The target is coenzyme PQQ synthesis protein D (PqqD) from Bacillota.

Target sequence: MKIKEGLILRNIAGSTVVVSTGEASLDFYGMIKLNQTGKVVWEGIDKGLSEKEIVLKLLDEYDVEKDIIESDVHNMINQMYEAGFLVDE

Starting minibinder sequence: NDNSQKGAGQYIFDVKDTKESRKEFIKLILAMLTKVSKKRKKKIKKILEKMSGFTLHKILKKLALNYKDDQ

Computed backbone of the complex, before any changes:
């Protein structure tokens, strides 16, 4: 899985937002804001990390049970697929 | 998400024209105007507050595409 071309992270005054390029003509009116955890997931995918590697990275950063982090990462990846942000290689 | 039970909080939202979404768009727009004085930002904020969420979102997207956050 990889991030669809034309999606760019911007850090604006402490907020992480995702924007599409002008060519993308994508019909989402929303602004996508990521919290710090969501930023780790997004950047991990962009670097080629697996879902499991992303979970391990978050387990190092947060005092949260493994099954909770696994569920949150899996759900975010599914939401990214449903929104059209991910493509299979 | 900023609470102490910090799961992999995230959100994807389709922004509708609400008071909350307009405030957030204005905040981000003003933050990207790094070469504009506080006095001028105050005037721009008053202008932005009269715009719809749809118009604010278009302005935000256009500015964010050209924004360089690693300067």
């Amino acid at each position: 899985m990889k991030i669809k071309e034309g999606l760019i992270l911007r850090n604006i005054a402490g907020s992480t937002v995702v924007v599409s390029t002008g060519e993308a003509s994508l019909d989402f009116y929303g602004m996508i804001k990521l919290n710090q955890t969501g930023k780790v997931v997004w950047e991990g995918i962009d670097k080629g990390l697996s879902e499991k590697e992303i979970v391990l990275k978050l387990l190092d950063e947060y005092d949260v049970e493994k099954d909770i982090i696994e569920s949150d990462v899996h759900n975010m990846i599914n939401q990214m697929y449903e929104a059209g942000f991910l493509v299979d290689e | 998400n900023d609470n102490s039970q910090k799961g992999a909080g995230q959100y994807i939202f389709d922004v509708k024209d609400t008071k909350e979404s307009r405030k957030e768009f204005i905040k981000l727009i003003l933050a990207m105007l790094t070469k504009v004085s506080k006095k001028r930002k105050k005037k721009i904020k008053k202008i932005l507050e009269k715009m719809s969420g749809f118009t604010l979102h278009k302005i935000l997207k256009k500015l964010a595409l050209n924004y360089k956050d690693d300067q």

All structures and binding effects described here are predicted by computation, not measured.

## Trial 1

Computed binding goes down with p.Leu28Gly + p.Leu60Ile. In the parent sequence, both leucines, on helices 1 and 3, touch target Met31, and Leu28 also meets target Ile12. The variant cannot be placed reliably on the target. Lost hydrophobic cover may be responsible, but the two effects cannot be separated.

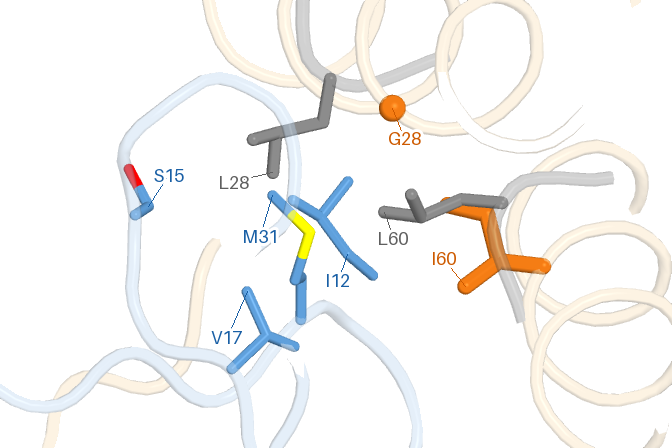
The p.Leu28Gly + p.Leu60Ile sites, with old side chains gray, new ones orange, and target Ile12, Ser15, Val17 and Met31 blue. Here and below, any dashes link polar atoms that lie close in one sampled model; the description keeps to bonds found in a majority of the models.

## Trial 2

The replacement p.Asp69Asn leaves computed binding about the same. This loop residue loses one hydrogen bond to target Asn11, keeps the one to its backbone and adds contact with target Arg10. The negative charge therefore seems dispensable.

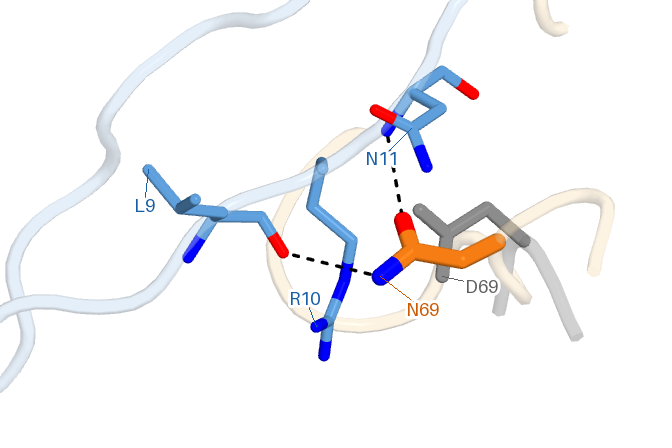
The p.Asp69Asn site with target Leu9, Arg10 and Asn11.

## Trial 3

No clear change in affinity is expected from p.Gln10His. On the binder's strand, Gln10 only grazes target Met76 and Gln79, whereas His10 makes a backbone hydrogen bond to target Asn35. Binder Tyr11 and Phe13 also reach target Gln79 and Phe85, respectively, without evident benefit.

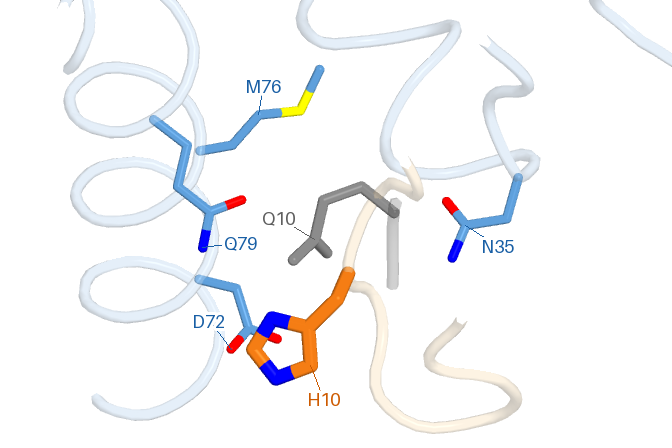
The p.Gln10His site with target Asn35, Asp72, Met76 and Gln79.

## Trial 4

With p.Phe54Arg, the design is predicted to bind about as tightly as the parent sequence. Phe54, on binder helix 3, has no lasting contact, while arginine lies against target Tyr29, and binder Ile12 now meets target Met76. These additions appear to count for little.

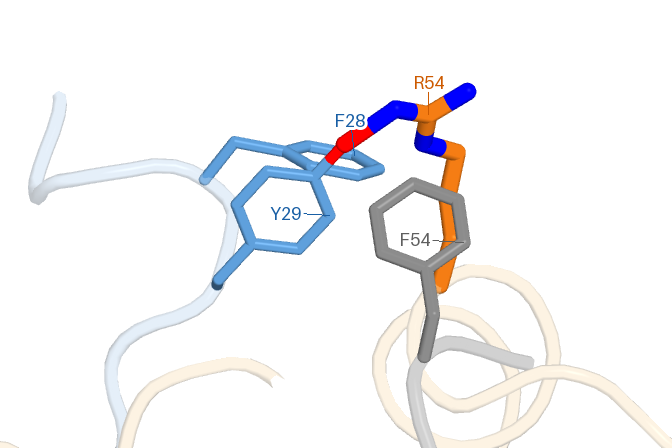
The p.Phe54Arg site with target Phe28 and Tyr29.

## Trial 5

Computed binding is essentially unchanged by p.Lys6Gly. The binder shifts on the target, but neither lysine nor glycine makes a persistent contact from this loop position.

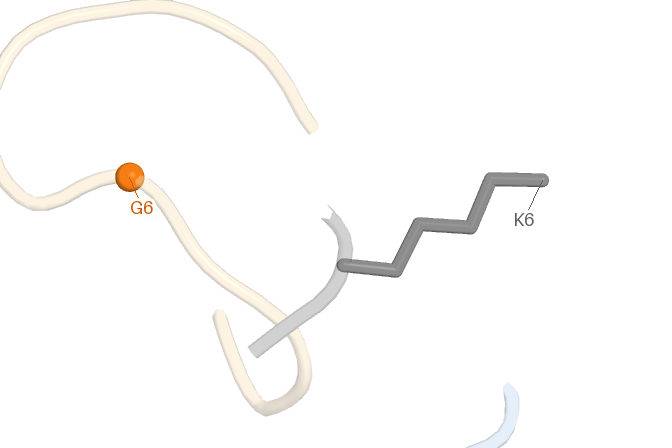
The p.Lys6Gly site, with the old binder laid onto the new pose.

## Trial 6

The replacement p.Tyr11Leu is expected to leave affinity much as it is. This strand residue trades contact with target Lys33 for Leu34. Binder Phe13 gains target Ile32 and Phe85, and binder Asp17 gains target Tyr29, suggesting a rearrangement with no net advantage.

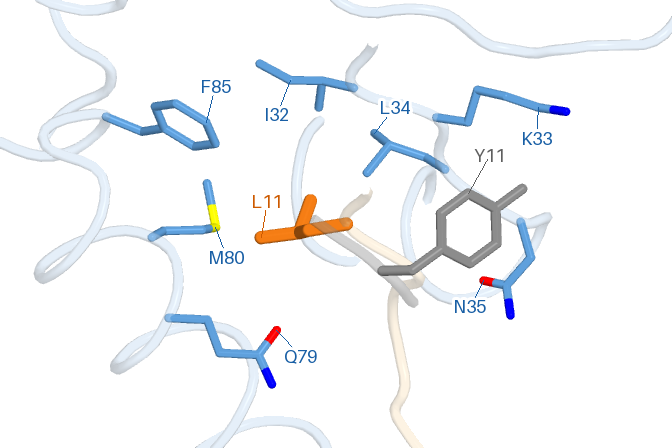
The p.Tyr11Leu site with target residues including Ile32, Lys33, Leu34 and Phe85.

## Trial 7

After p.Gly7Ser, computed binding stays roughly level. Binder Gly7 hydrogen-bonds through its backbone to target Thr37, while serine, in a shifted pose, only brushes target Ile68 and Asp72. New contacts from binder Phe13 to target Gln79 and Phe85 may offset the lost bond.

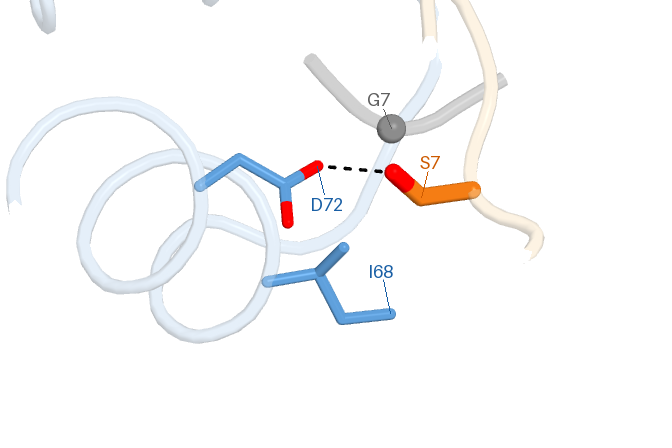
The p.Gly7Ser site with target Ile68 and Asp72.

## Trial 8

The p.Tyr67Gln variant is predicted to bind more weakly. In the binder's C-terminal loop, Tyr67 rests against target Ile12 and makes a backbone hydrogen bond to target Arg10. Glutamine yields no dependable binding geometry, perhaps because a flexible polar side chain cannot replace the ring on this nonpolar surface.

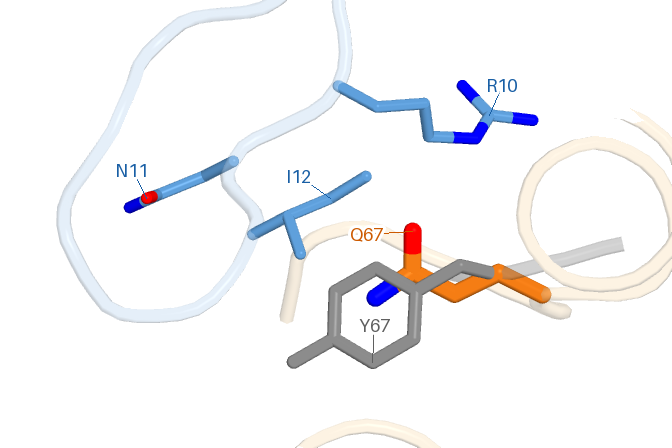
The p.Tyr67Gln site with target Arg10, Asn11 and Ile12.

## Trial 9

The replacement p.Ala64Gln is expected to reduce affinity, so the starting design remains the parent sequence. Ala64, on binder helix 3, sits against target Val19 with its backbone hydrogen-bonded to target Arg10. The variant's placement is uncertain, but glutamine is plausibly too large for this close approach.

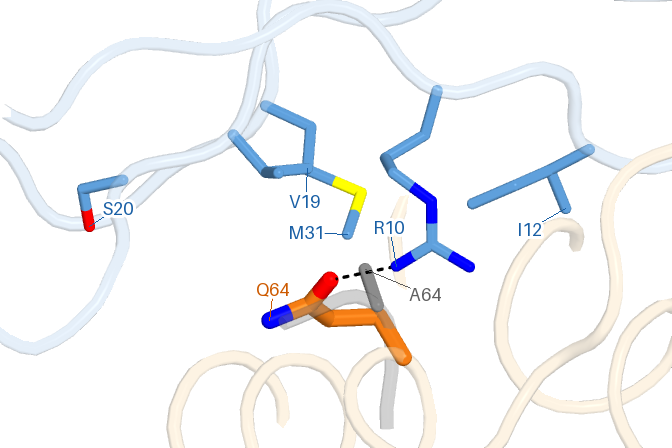
The p.Ala64Gln site with target residues including Arg10 and Val19.

## Trial 10

Computed binding goes up with p.Gln10Leu, which enters the parent sequence. Where glutamine hardly reaches the target, leucine settles against its Ile32 and Met76. Binder Gly9 and Val15 gain backbone pairing with target Asn35 and Tyr29, respectively, and binder Ile12 meets target Phe28. Since histidine makes little difference here, an aliphatic side chain seems to be what seats the strand on this hydrophobic patch.

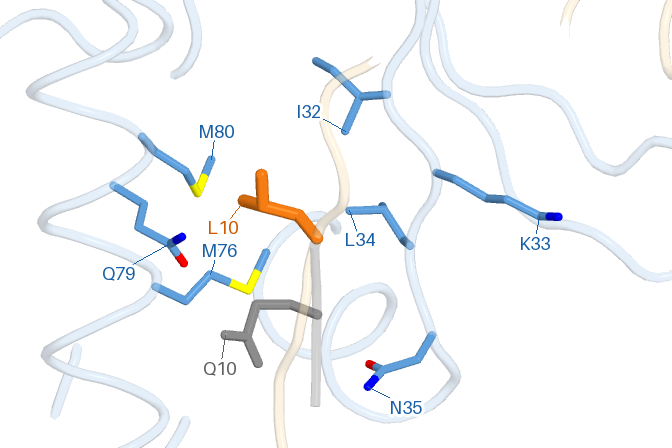
The p.Gln10Leu site with target residues including Ile32, Met76 and Gln79.

## Trial 11

With p.Asp69Ser, the binder is predicted to bind more weakly. Its Asp69 touches target Asn11, whereas serine holds no stable contact. Binder His57 also loses target Tyr29, although binder Tyr11 gains target Lys33. Asparagine is tolerated in the earlier background, so reach probably matters more than charge.

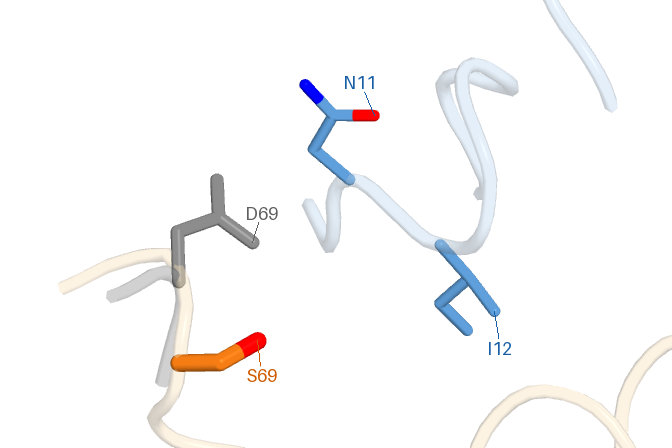
The p.Asp69Ser site with target Asn11 and Ile12.

## Trial 12

Reduced affinity is expected from p.Met32Tyr. Both side chains touch target Ile12 from helix 1, but binder Leu60 loses target Met31, and binder Leu65 and Tyr67 lose their backbone hydrogen bonds to target Arg10. The bulkier, stiffer ring may displace helix 3 and the following loop.

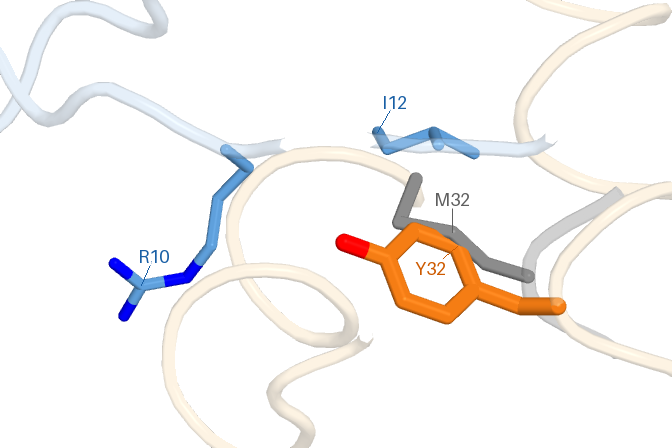
The p.Met32Tyr site with target Arg10 and Ile12.

## Trial 13

On introducing p.Lys61Pro, computed binding goes down. Binder Lys61 lies along target Ser20 and Thr21, while proline only skims Ser20. Binder Ile12 loses target Phe28, and binder Val15 its backbone pairing with target Tyr29, though a like-charge approach between binder Lys27 and target Lys33 also disappears. Lacking an amide hydrogen, proline probably distorts helix 3.

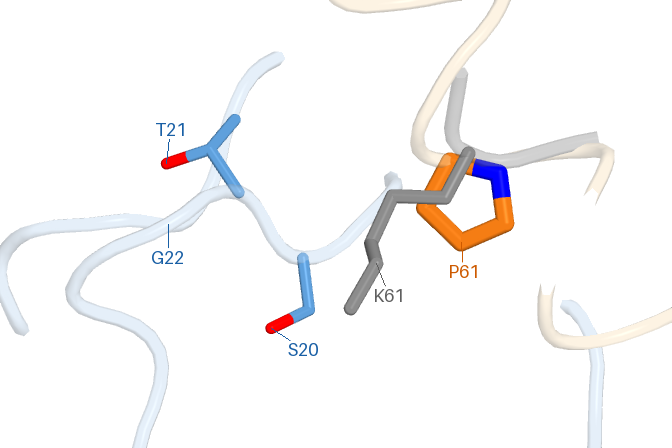
The p.Lys61Pro site with target Ser20, Thr21 and Gly22.

## Trial 14

The p.Gln5Phe + p.Gly7Ser variant is predicted to bind more tightly and becomes the parent sequence. In the binder's N-terminal loop, Gln5 has no regular partner, but Phe5 nestles among target Thr37, Tyr62, Val64, Ile69 and Asp72, a partly hydrophobic site suited to a ring. Ser7 replaces glycine's glancing contacts with hydrogen bonds to target Asn35 and Asp72. The backbones of binder Lys6 and Ala8 gain bonds to target Thr37 and Asp72, respectively. Serine alone is neutral in an earlier background, but neither replacement is isolated in this one.

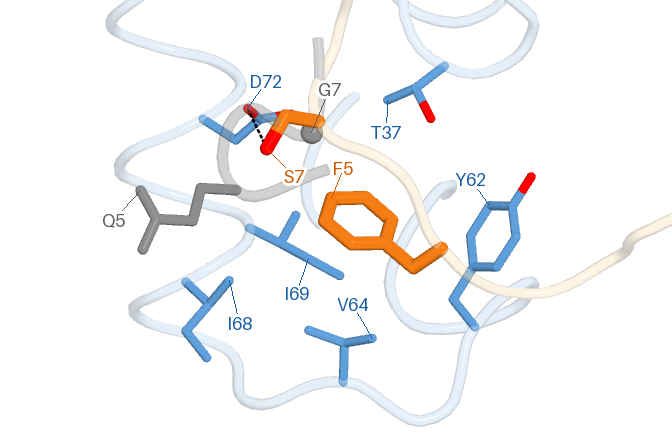
The p.Gln5Phe + p.Gly7Ser sites with target Thr37, Tyr62, Val64, Ile69 and Asp72, the old binder laid onto the new pose.

## Trial 15

The replacement p.Leu28Phe is expected to enhance affinity and is carried forward. Phenylalanine keeps leucine's contacts with target Ile12, Val17 and Met31 and extends to Ser15 and Lys33. Binder Asp14, Phe25 and His57 gain interactions with target Phe28, Gly30 and Ser20, respectively, while binder Leu10 loses target Phe85. The ring probably covers this largely nonpolar surface more fully, consistent with the decline for the glycine-containing pair in trial 1.

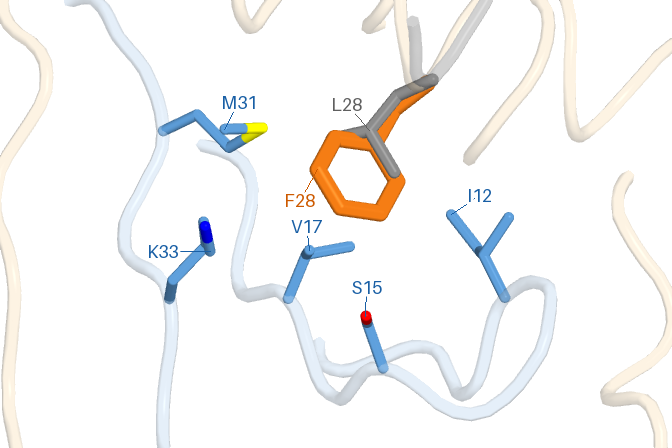
The p.Leu28Phe site with target Ile12, Ser15, Val17, Met31 and Lys33.

## Trial 16

Computed binding goes down with p.Ala8Met + p.Val15Ser, both in binder loops. Met8 newly reaches target Gly38, Val41 and Val73 but loses alanine's backbone hydrogen bond to target Asp72. Ser15 keeps backbone pairing with target Tyr29, exchanging valine's packing for another hydrogen bond. Binder Leu10, Glu24 and His57 lose interactions with target Trp42, Met31 and Ser20, respectively. Either replacement could be responsible.

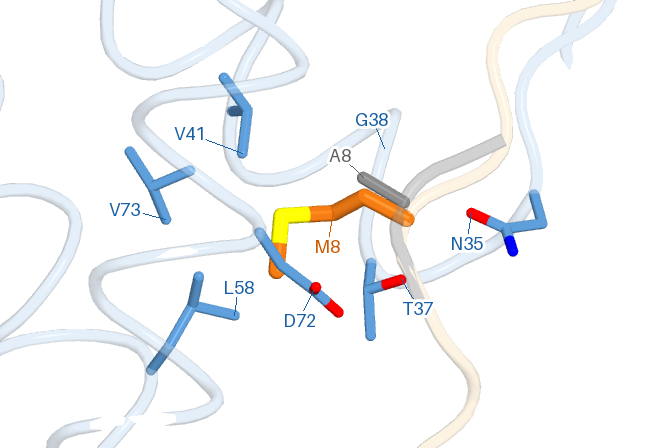
The p.Ala8Met site with target residues including Thr37, Gly38, Val41, Asp72 and Val73.

## Trial 17

Affinity is expected to hold steady with p.Val15Ala, which is not retained. Alanine preserves both the backbone pairing and the packing with target Tyr29, which binder Phe54 now also touches. Valine's extra bulk appears unnecessary.

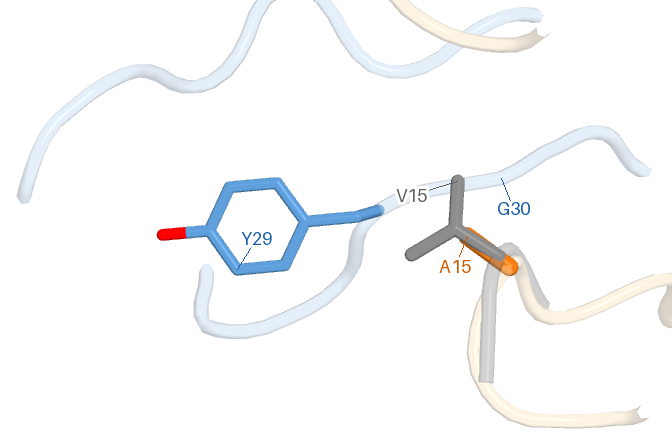
The p.Val15Ala site with target Tyr29 and Gly30.

## Trial 18

The pair p.Asn3His + p.Leu65His makes no clear difference to computed binding, and the parent sequence stands. In the N-terminal loop, His3 firms up a marginal contact with target Tyr62. On helix 3, His65 keeps the backbone hydrogen bond to target Arg10 but loses target Ile8. Binder His57 and Lys61 lose bonds to the target backbone at Ser20 and Thr21. Gains and losses may cancel.

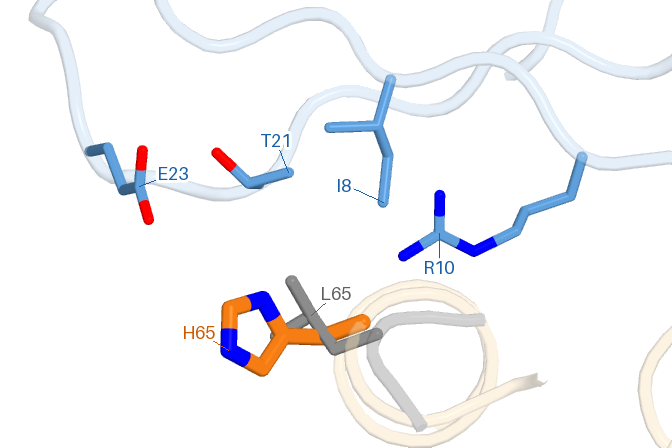
The p.Leu65His site with target Ile8, Arg10, Thr21 and Glu23.

## Resulting design and target preferences

The best design carries p.Gln5Phe + p.Gly7Ser + p.Gln10Leu + p.Leu28Phe and is predicted to bind far more tightly than the starting design, with a confidently modelled interface.

Final sequence: NDNSFKSAGLYIFDVKDTKESRKEFIKFILAMLTKVSKKRKKKIKKILEKMSGFTLHKILKKLALNYKDDQ

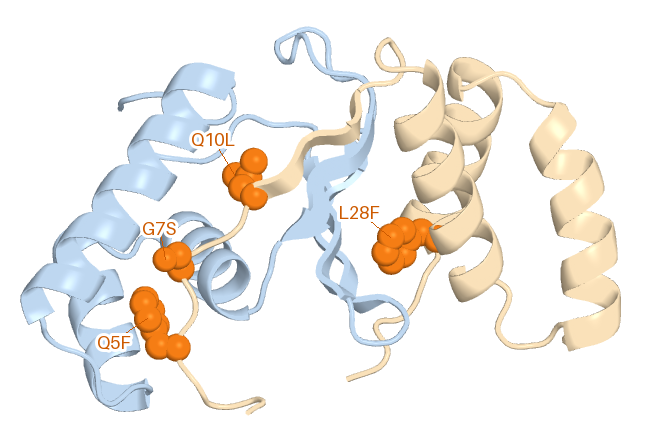
The whole final complex, with the target pale blue, the binder pale orange and side chains that differ from the start as orange spheres.

The predictions favor a binder whose residues 9 to 15 pair backbone to backbone with target Asn35, Lys33, Met31 and Tyr29, supported by hydrophobic anchors. The best-supported anchors are leucine at binder position 10, against target Ile32, Leu34, Trp42, Met76 and Met80, and phenylalanine at position 28, over target Ile12, Val17 and Met31. Binder Phe5, beside target Tyr62, Val64 and Ile69, is favored together with a hydrogen-bonding Ser7.

Around target Arg10, Asn11, Ile12 and Val19, the predictions favor keeping the binder's flexible Met32, small Ala64 and aromatic Tyr67, with aspartate or asparagine at position 69. Binder positions 6, 11, 15 and 54 tolerate the single replacements tried. The predictions argue against tyrosine at 32, proline at 61, glutamine at 64 or 67 and serine at 69, as well as the pairs p.Leu28Gly + p.Leu60Ile and p.Ala8Met + p.Val15Ser. Added bulk seems to raise computed binding where it covers nonpolar target surface while leaving the backbone hydrogen bonds intact.